The target is a putative Zn-dependent protease with an MMP-like domain, from Alphaproteobacteria.

Target sequence: MPDADTLAQYRDLVKDTTIDSNTLLSTDYFNHFNEVIMLLSMLGDMPEMLDDIRAWQPKTYKQHFEGSGLGFASLAIDAYDHVPPEFREPFDRVVAELEATIAEAVVALEAESESPEMLGFLASDYWQRLQKLVDRGSAIVHGATEQATLDQDAIDALF

Starting minibinder: MSREAIELYKEFFRSGSENADEYIRRLEELAGVEFTEEEKEIFRKNPVAGFLVMREKVKRASR

Here is the predicted structure of the unmutated complex.
């Protein structure tokens, strides 16, 4: 079983990378979602970008790093198996929301593919929604937990 | 914006942020523009925001 010594080893090894030393996750994973955000931001001016958006496919965390040119890619892949569940579980949920939102966007945009104005309007709505999800995922990578989020929501509801 | 510039941005987002300065330099060469240090820093910190700023500069230069 992995133990405190193994976790401490990875936390030391990831220094000077974008892998967070506490969570062992890296925000570089969100860059393949940022590709979609970029393509959406061009869609109003360049409707042909819909073809690029259709062609985009999700990658798992490990697939993203396997295909990258990052010097720390193999470390990111190995460290992922040691990510504490309190970070991995909410991280995986945000990833699922990102993927579901992109799938919804493709369907909606295809329905409006003959209207550049509607494409621009819908694209703007979707890339803002995706950006908020990426921001939430980045907060999780930097140490926010689902329990801490739920506790804050419960406190806010009292006031 | 040219297809070549779009493919360069896609390559950057797929390869990761540690090479940001290399992709900025390649975009400068491709588009025949120079980005200010302020524009480059925006891209390093938030690649999507930086893309939007850089796209506007490249668009103006292509007139």
């Amino acid at each position: 079983m992995p133990d405190a010594d193994t976790l401490a080893q990875y936390r030391d090894l990831v220094k000077d990378t974008t892998i967070d030393s506490n969570t062992l996750l890296s925000t570089d994973y969100f860059n393949h979602f940022n590709e979609v955000i970029m393509l959406l931001s061009m869609l109003g001016d360049m409707p042909e970008m819909l073809d690029d958006i259709r062609a985009w496919q999700p990658k798992t965390y490990k697939q993203h790093f396997e295909g990258s040119g990052l010097g720390f890619a193999s470390l990111a892949i190995d460290a992922y198996d040691h990510v504490p569940p309190e970070f991995r579980e909410p991280f995986d949920r945000v990833v699922a929301e990102l993927e579901a939102t992109i799938a919804e966007a493709v369907v909606a945009l295809e329905a409006e593919s003959e209207s550049p104005e509607m494409l621009g309007f819908l694209a703007s709505d979707y890339w803002q929604r995706l950006q908020k999800l990426v921001d939430r995922g980045s907060a999780i990578v930097h140490g926010a937990t689902e329990q801490a989020t739920l506790d804050q929501d419960a406190i806010d509801a009292l006031f | 914006m040219s297809r070549e510039a779009i493919e360069l941005y896609k390559e950057f987002f797929r390869s990761g942020s540690e090479n940001a300065d290399e992709y900025i330099r390649r975009l400068e060469e491709l588009a025949g523009v120079e980005f200010t240090e302020e524009e480059k820093e925006i891209f390093r910190k938030n690649p999507v925001a930086g893309f939007l700023v850089m796209r506007e500069k490249v668009k103006r230069a292509s007139r």

All structures and outcomes are computed rather than measured, with each effect drawn from comparing predicted interfaces.

Q: Binder Glu7, in helix 1, sits near the like-charged target Asp52. Is the E7L variant predicted to bind more tightly than the starting design, our initial working design?

A: No, predicted binding is weaker. Leu7 finds no lasting partner, though binder Leu52 meets target Trp127. Removing the apparent repulsion does not help, and the contacts do not explain why.

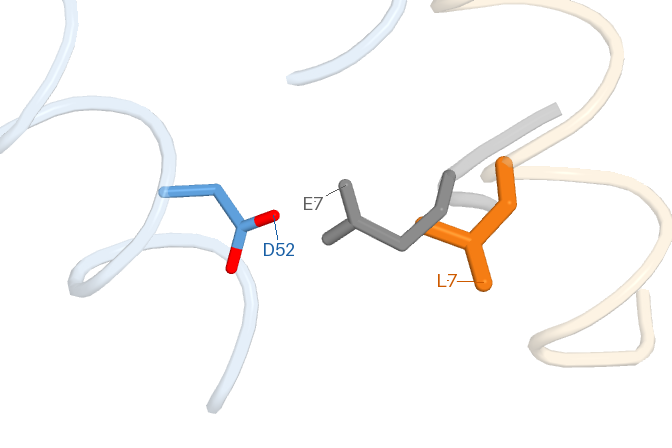
E7L beside target Asp52, with the old side chain gray, the new one orange and target residues blue. Dashes in these pictures mark polar contacts in a single prediction; the discussion ignores those that don't recur across predictions.

Q: Binder Phe13 lies against target Asn31, Asn34, Glu35 and Met38, while Phe51, in helix 4, covers target Met38 and Met42. How does F13Y+F51Y compare with the working design?

A: It is predicted to bind far worse, and the binder cannot be placed reliably. Either added hydroxyl may be hard to accommodate near the methionines.

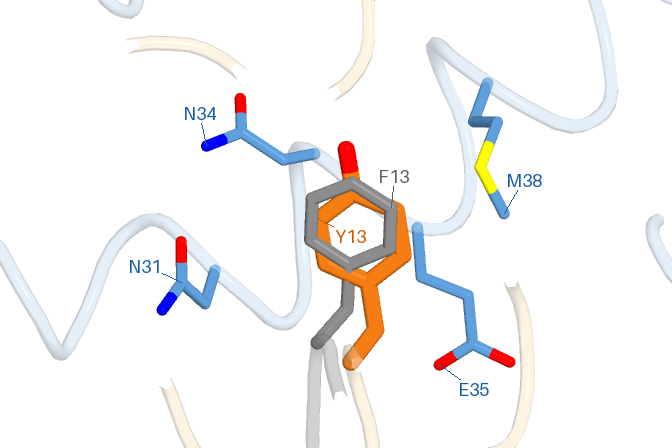
F13Y with target Asn31, Asn34, Glu35 and Met38.

Q: Binder loop residue Gly16 grazes target Asp28, Asn31 and Leu70, and Phe51 rests on the target's methionines. Would ordering G16S+F51K give me a better predicted binder?

A: No, a far worse one, again with no dependable binding arrangement. Putting a charge on a hydrophobic patch is a plausible cause, although serine could also disturb the loop.

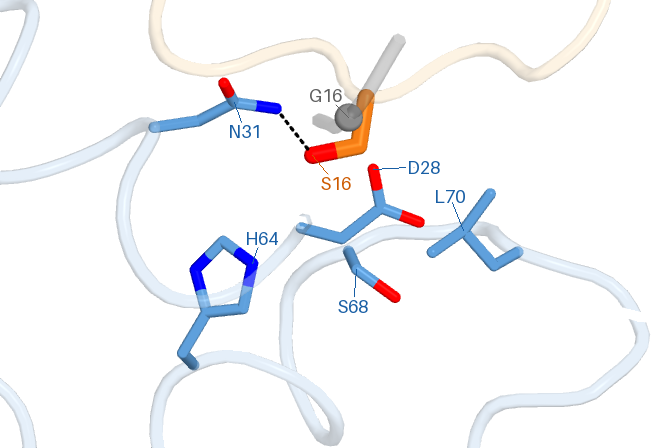
G16S with nearby target residues, including Asp28, Asn31 and Leu70.

Q: Binder Glu7 neighbors target Asp52, and Arg14 forms a salt bridge with target Glu35. Is E7K+R14V expected to bind more tightly?

A: No, modelled binding is weaker. Lys7 does not settle on Asp52, and Val14 only brushes target Gly67 and Ser68. Losing the Glu35 bridge may contribute, even though binder Arg55 gains one with target Asp45.

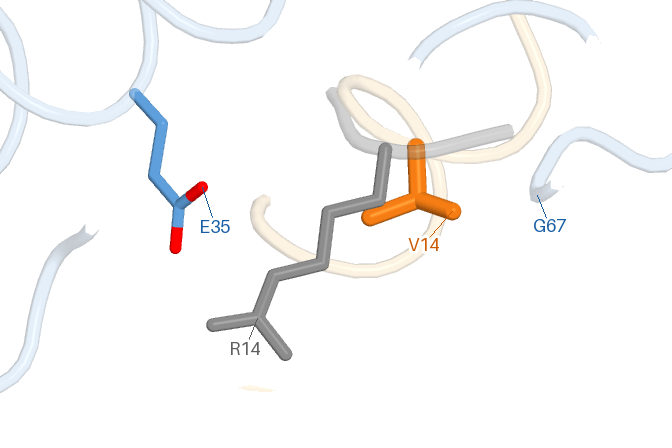
R14V with target Glu35 and Gly67.

Q: Binder Arg3 pairs with target Asp52. Glu18, in a loop, lies against target Leu70 and Phe72 and hydrogen-bonds to the target's Gly71 backbone. How does the binder fare after R3K+E18N?

A: It is predicted to bind worse. Lys3 keeps its charge but loses the salt bridge, and the shorter Asn18 retains only Leu70. Binder Tyr9 also leaves target Met38, and Ser17 loses its backbone bond to target Asp28. Side-chain reach may matter at either mutated position.

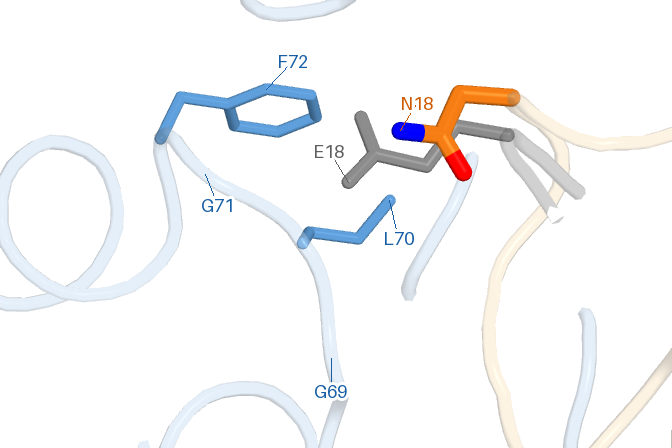
E18N with the target loop from Gly69 to Phe72.

Q: Binder Glu7 is close to target Asp52, and Ser15 skims target Ser68, Gly69 and Leu70. Would E7R+S15H be a better binder to order?

A: No, the prediction is a worse one. Arg7, like lysine before it, fails to engage the aspartate, and His15 stays in only marginal contact with the target loop. Neither larger side chain appears to add anything useful.

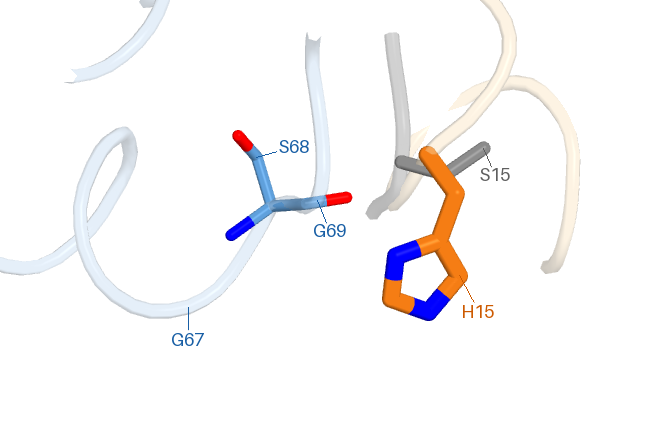
S15H with target Gly67, Ser68 and Gly69.

Q: Binder Phe13 spans target Asn31, Asn34, Glu35 and Met38. Is F13N predicted to tighten binding?

A: No, predicted binding is essentially unchanged, and the working design stays. Asn13 keeps the polar neighbors but gives up Met38. Elsewhere, binder Met1, Leu52 and Lys59 reach target Met42, Trp127 and Asp45, respectively. The ring seems dispensable on this largely polar patch.

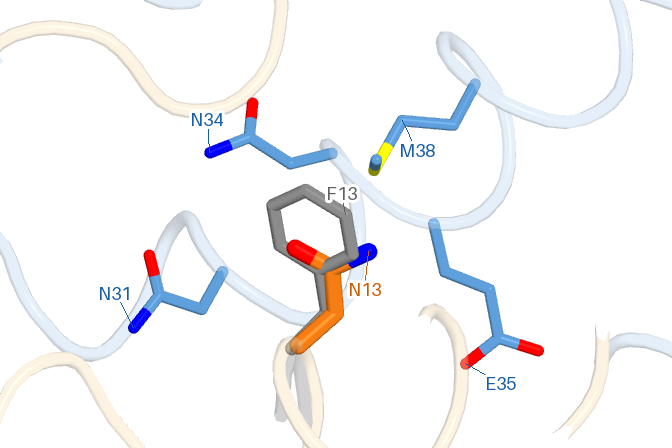
F13N with target Asn31, Asn34, Glu35 and Met38.

Q: Binder Ile6 nestles among target Met42, Met46 and Met49, while Phe13 covers the patch around target Asn34. How does I6T+F13I compare?

A: Its predicted binding is worse. Thr6 holds only Met42. Ile13 gains a backbone hydrogen bond to target Asn31 but loses Asn34, and binder Lys10 shifts from target Glu35 to Met38 and Leu39. Poorer coverage of the methionines is a likely cost, though neither mutation is isolated.

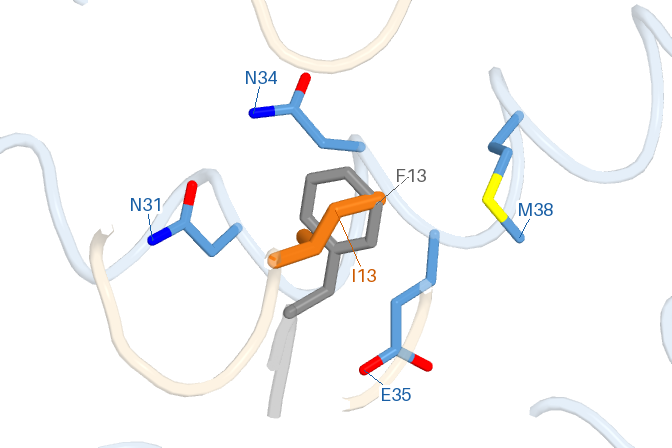
F13I with target Asn31, Asn34, Glu35 and Met38.

Q: Binder Glu7 sits in a helix, near target Asp52. Would ordering E7P get me a better predicted binder?

A: No, a worse one. Pro7 has no consistent target contact, and binder Arg3 switches from Asp52 to target Glu48. Proline may distort the helix, but every variant replacing Glu7 has fared worse, so losing the glutamate could itself matter.

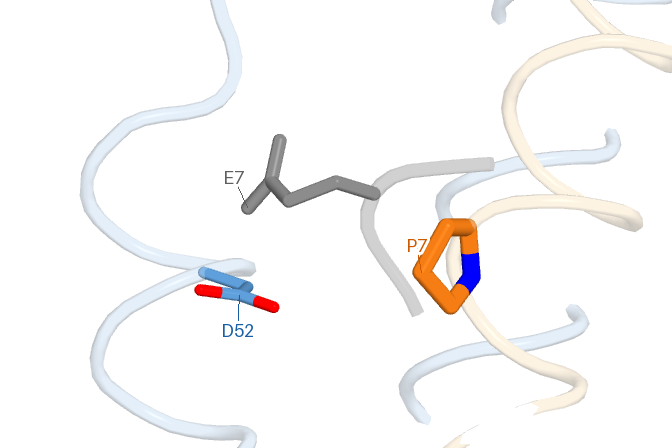
E7P beside target Asp52.

Q: The ring of binder Phe13 touches target Asn31, Asn34, Glu35 and Met38. Is F13L expected to bind more tightly than the working design?

A: Yes, it is predicted to bind more tightly and becomes the working design. Leu13 fits against Asn31, Asn34 and Glu35, and its backbone hydrogen-bonds to Asn31. Binder Lys10 takes over contact with Met38, and Arg55 bonds to target Ser41. The gain comes despite binder Arg14 losing its Glu35 salt bridge and Ser17 its backbone bond to target Asp28. Ile13 also made the Asn31 bond, so leucine's shape may be part of the advantage.

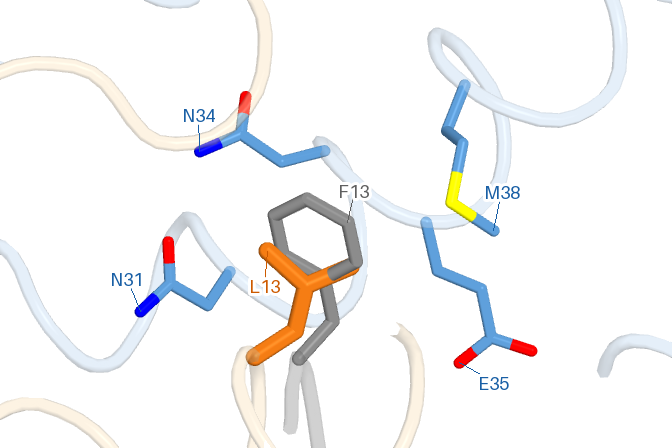
F13L with target Asn31, Asn34, Glu35 and Met38.

Q: Binder Arg3 bridges to target Asp52, and Arg55, in helix 4, hydrogen-bonds to target Ser41. How does R3H+R55S compare with the working design?

A: It binds worse in the prediction. His3 trades its salt bridge for contact with target Met46 and a hydrogen bond to Glu48, while Ser55 merely grazes target Met42. Long, positive side chains probably suit this acidic target better, though the two effects cannot be separated.

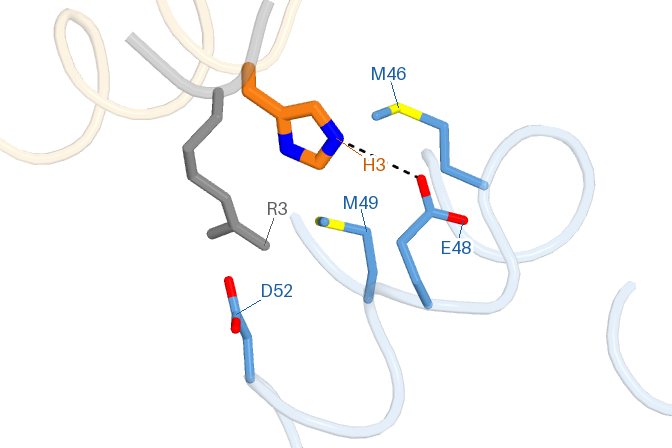
R3H with target Met46, Glu48, Met49 and Asp52.

Q: Binder Tyr9 leans on target Met38, while loop residue Asn46 has no regular partner. Would Y9F+N46R be a better binder to order?

A: Yes, a better one is predicted, and both mutations are carried forward. Phe9 keeps Met38, and Arg46 forms a salt bridge with target Asp135. Binder Met1 and Leu52 reach target Met42 and Trp127, while Ile6 moves from Met42 to Met38. The new charge pair and the more hydrophobic ring could each help.

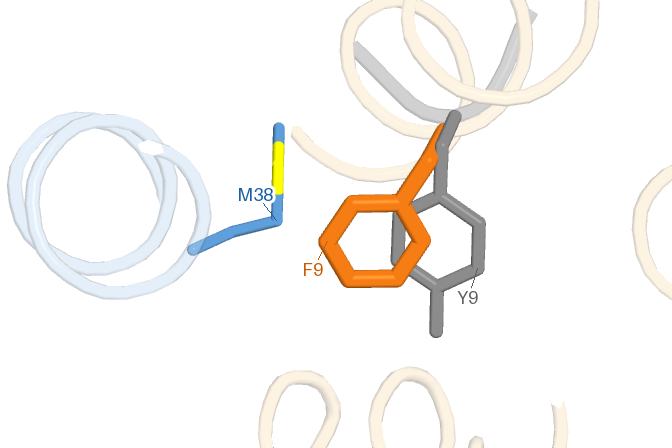
Y9F beside target Met38.

Q: Binder Met1 now rests on target Met42, and Arg14 only lightly contacts target Glu35, Ser68 and Leu70. Is M1W+R14Q predicted to bind more tightly?

A: No, predicted binding is far weaker. Trp1 finds no stable contact, while Gln14 hydrogen-bonds to the target's Lys59 and Gly67 backbone. Binder Leu13, Val48 and Leu52 lose their links to target Asn31, Ile37 and Trp127, respectively. The new bonds seem to accompany a less favorable seating of the binder.

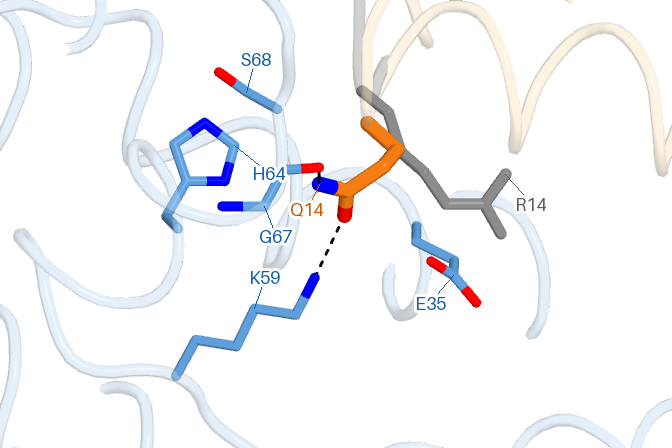
R14Q with nearby target residues, including Glu35, Lys59 and Gly67.

Q: Binder Glu18 engages target Leu70, Gly71 and Phe72, while Pro47, in helix 4, brushes target Asn31 and Asn34. How does the binder compare following E18S+P47Y?

A: It is expected to bind worse. Tyr47 settles against Asn31, but Ser18 loses hold of the target loop. Together with the Asn18 variant, this suggests that glutamate's length is useful, although both variants carry another mutation.

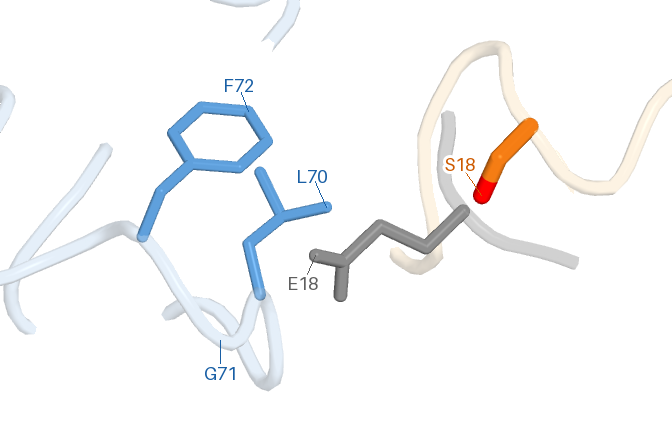
E18S with target Leu70, Gly71 and Phe72.

Q: Binder Glu41, in helix 3, makes no persistent target contact. Would ordering E41D give me a better predicted binder?

A: No, an equivalent one, so it is not kept. Asp41 also stays clear of the target, as fits a conservative change outside the interface. Binder Arg14 regains its salt bridge with target Glu35, without evident benefit.

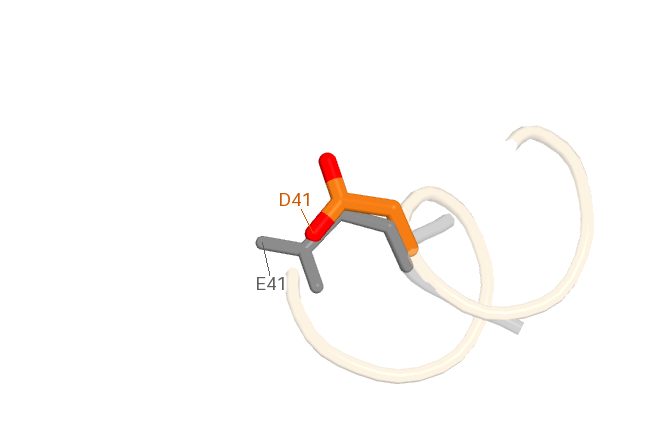
E41D, with no target residue close enough to be drawn.

Q: Binder Ser15 now hydrogen-bonds to the backbone of target Ser68, and loop residue Val33 has no consistent target contact. Is S15A+V33I expected to bind more tightly?

A: Yes, predicted binding is tighter, and both mutations are kept. Ala15 just skims target Leu70, and Ile33 remains off the interface. Binder Ser17 recovers its backbone bond to target Asp28, while binder Lys59 loses its bridge to target Asp45. The contacts do not clearly explain the gain; alanine may steady the helix, or isoleucine may improve the binder's own packing.

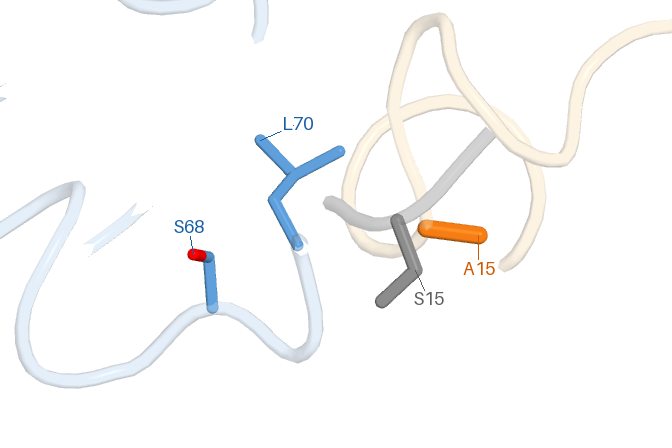
S15A with target Ser68 and Leu70.

The best design combines Y9F+F13L+S15A+V33I+N46R and is predicted to bind far better than the start, with a confidently modelled interface.

Final sequence: MSREAIELFKEFLRAGSENADEYIRRLEELAGIEFTEEEKEIFRKRPVAGFLVMREKVKRASR

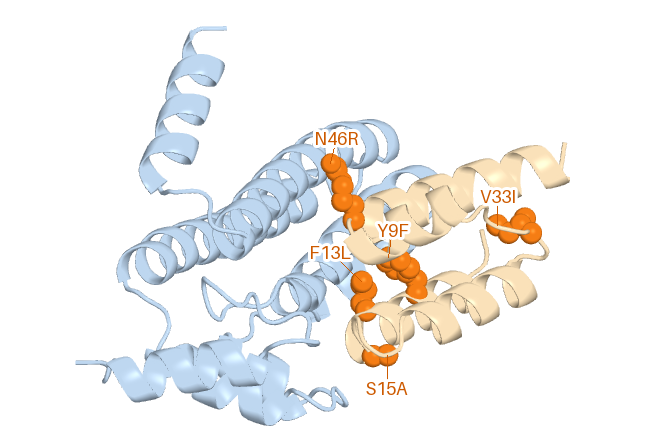
The whole final complex, with the target pale blue, the binder pale orange and side chains that differ from the start as orange spheres.

The predictions favor hydrophobic cover for target Met38, Met42, Met46 and Met49, supplied by binder Met1, Ile6, Phe9 and Phe51, with Val48 and Leu52 against target Ile37 and Trp127. Leucine is the best option tried at binder position 13, beside target Asn31, Asn34 and Glu35.

Around this core, they favor long, positive side chains: binder Arg3 and Lys10 for target Asp52, Arg46 for Asp135, and Arg55 for the Ser41 backbone. Binder Ser17 supplies hydrogen bonds to target Asp28, and Glu18 reaches the target loop from Leu70 to Phe72.

They disfavor replacing binder Glu7, despite its like-charged neighbor. On evidence from paired mutations, they also discourage shortening binder residues 3, 18 or 55, making positions 6 or 51 more polar, and combining tryptophan at position 1 with glutamine at 14.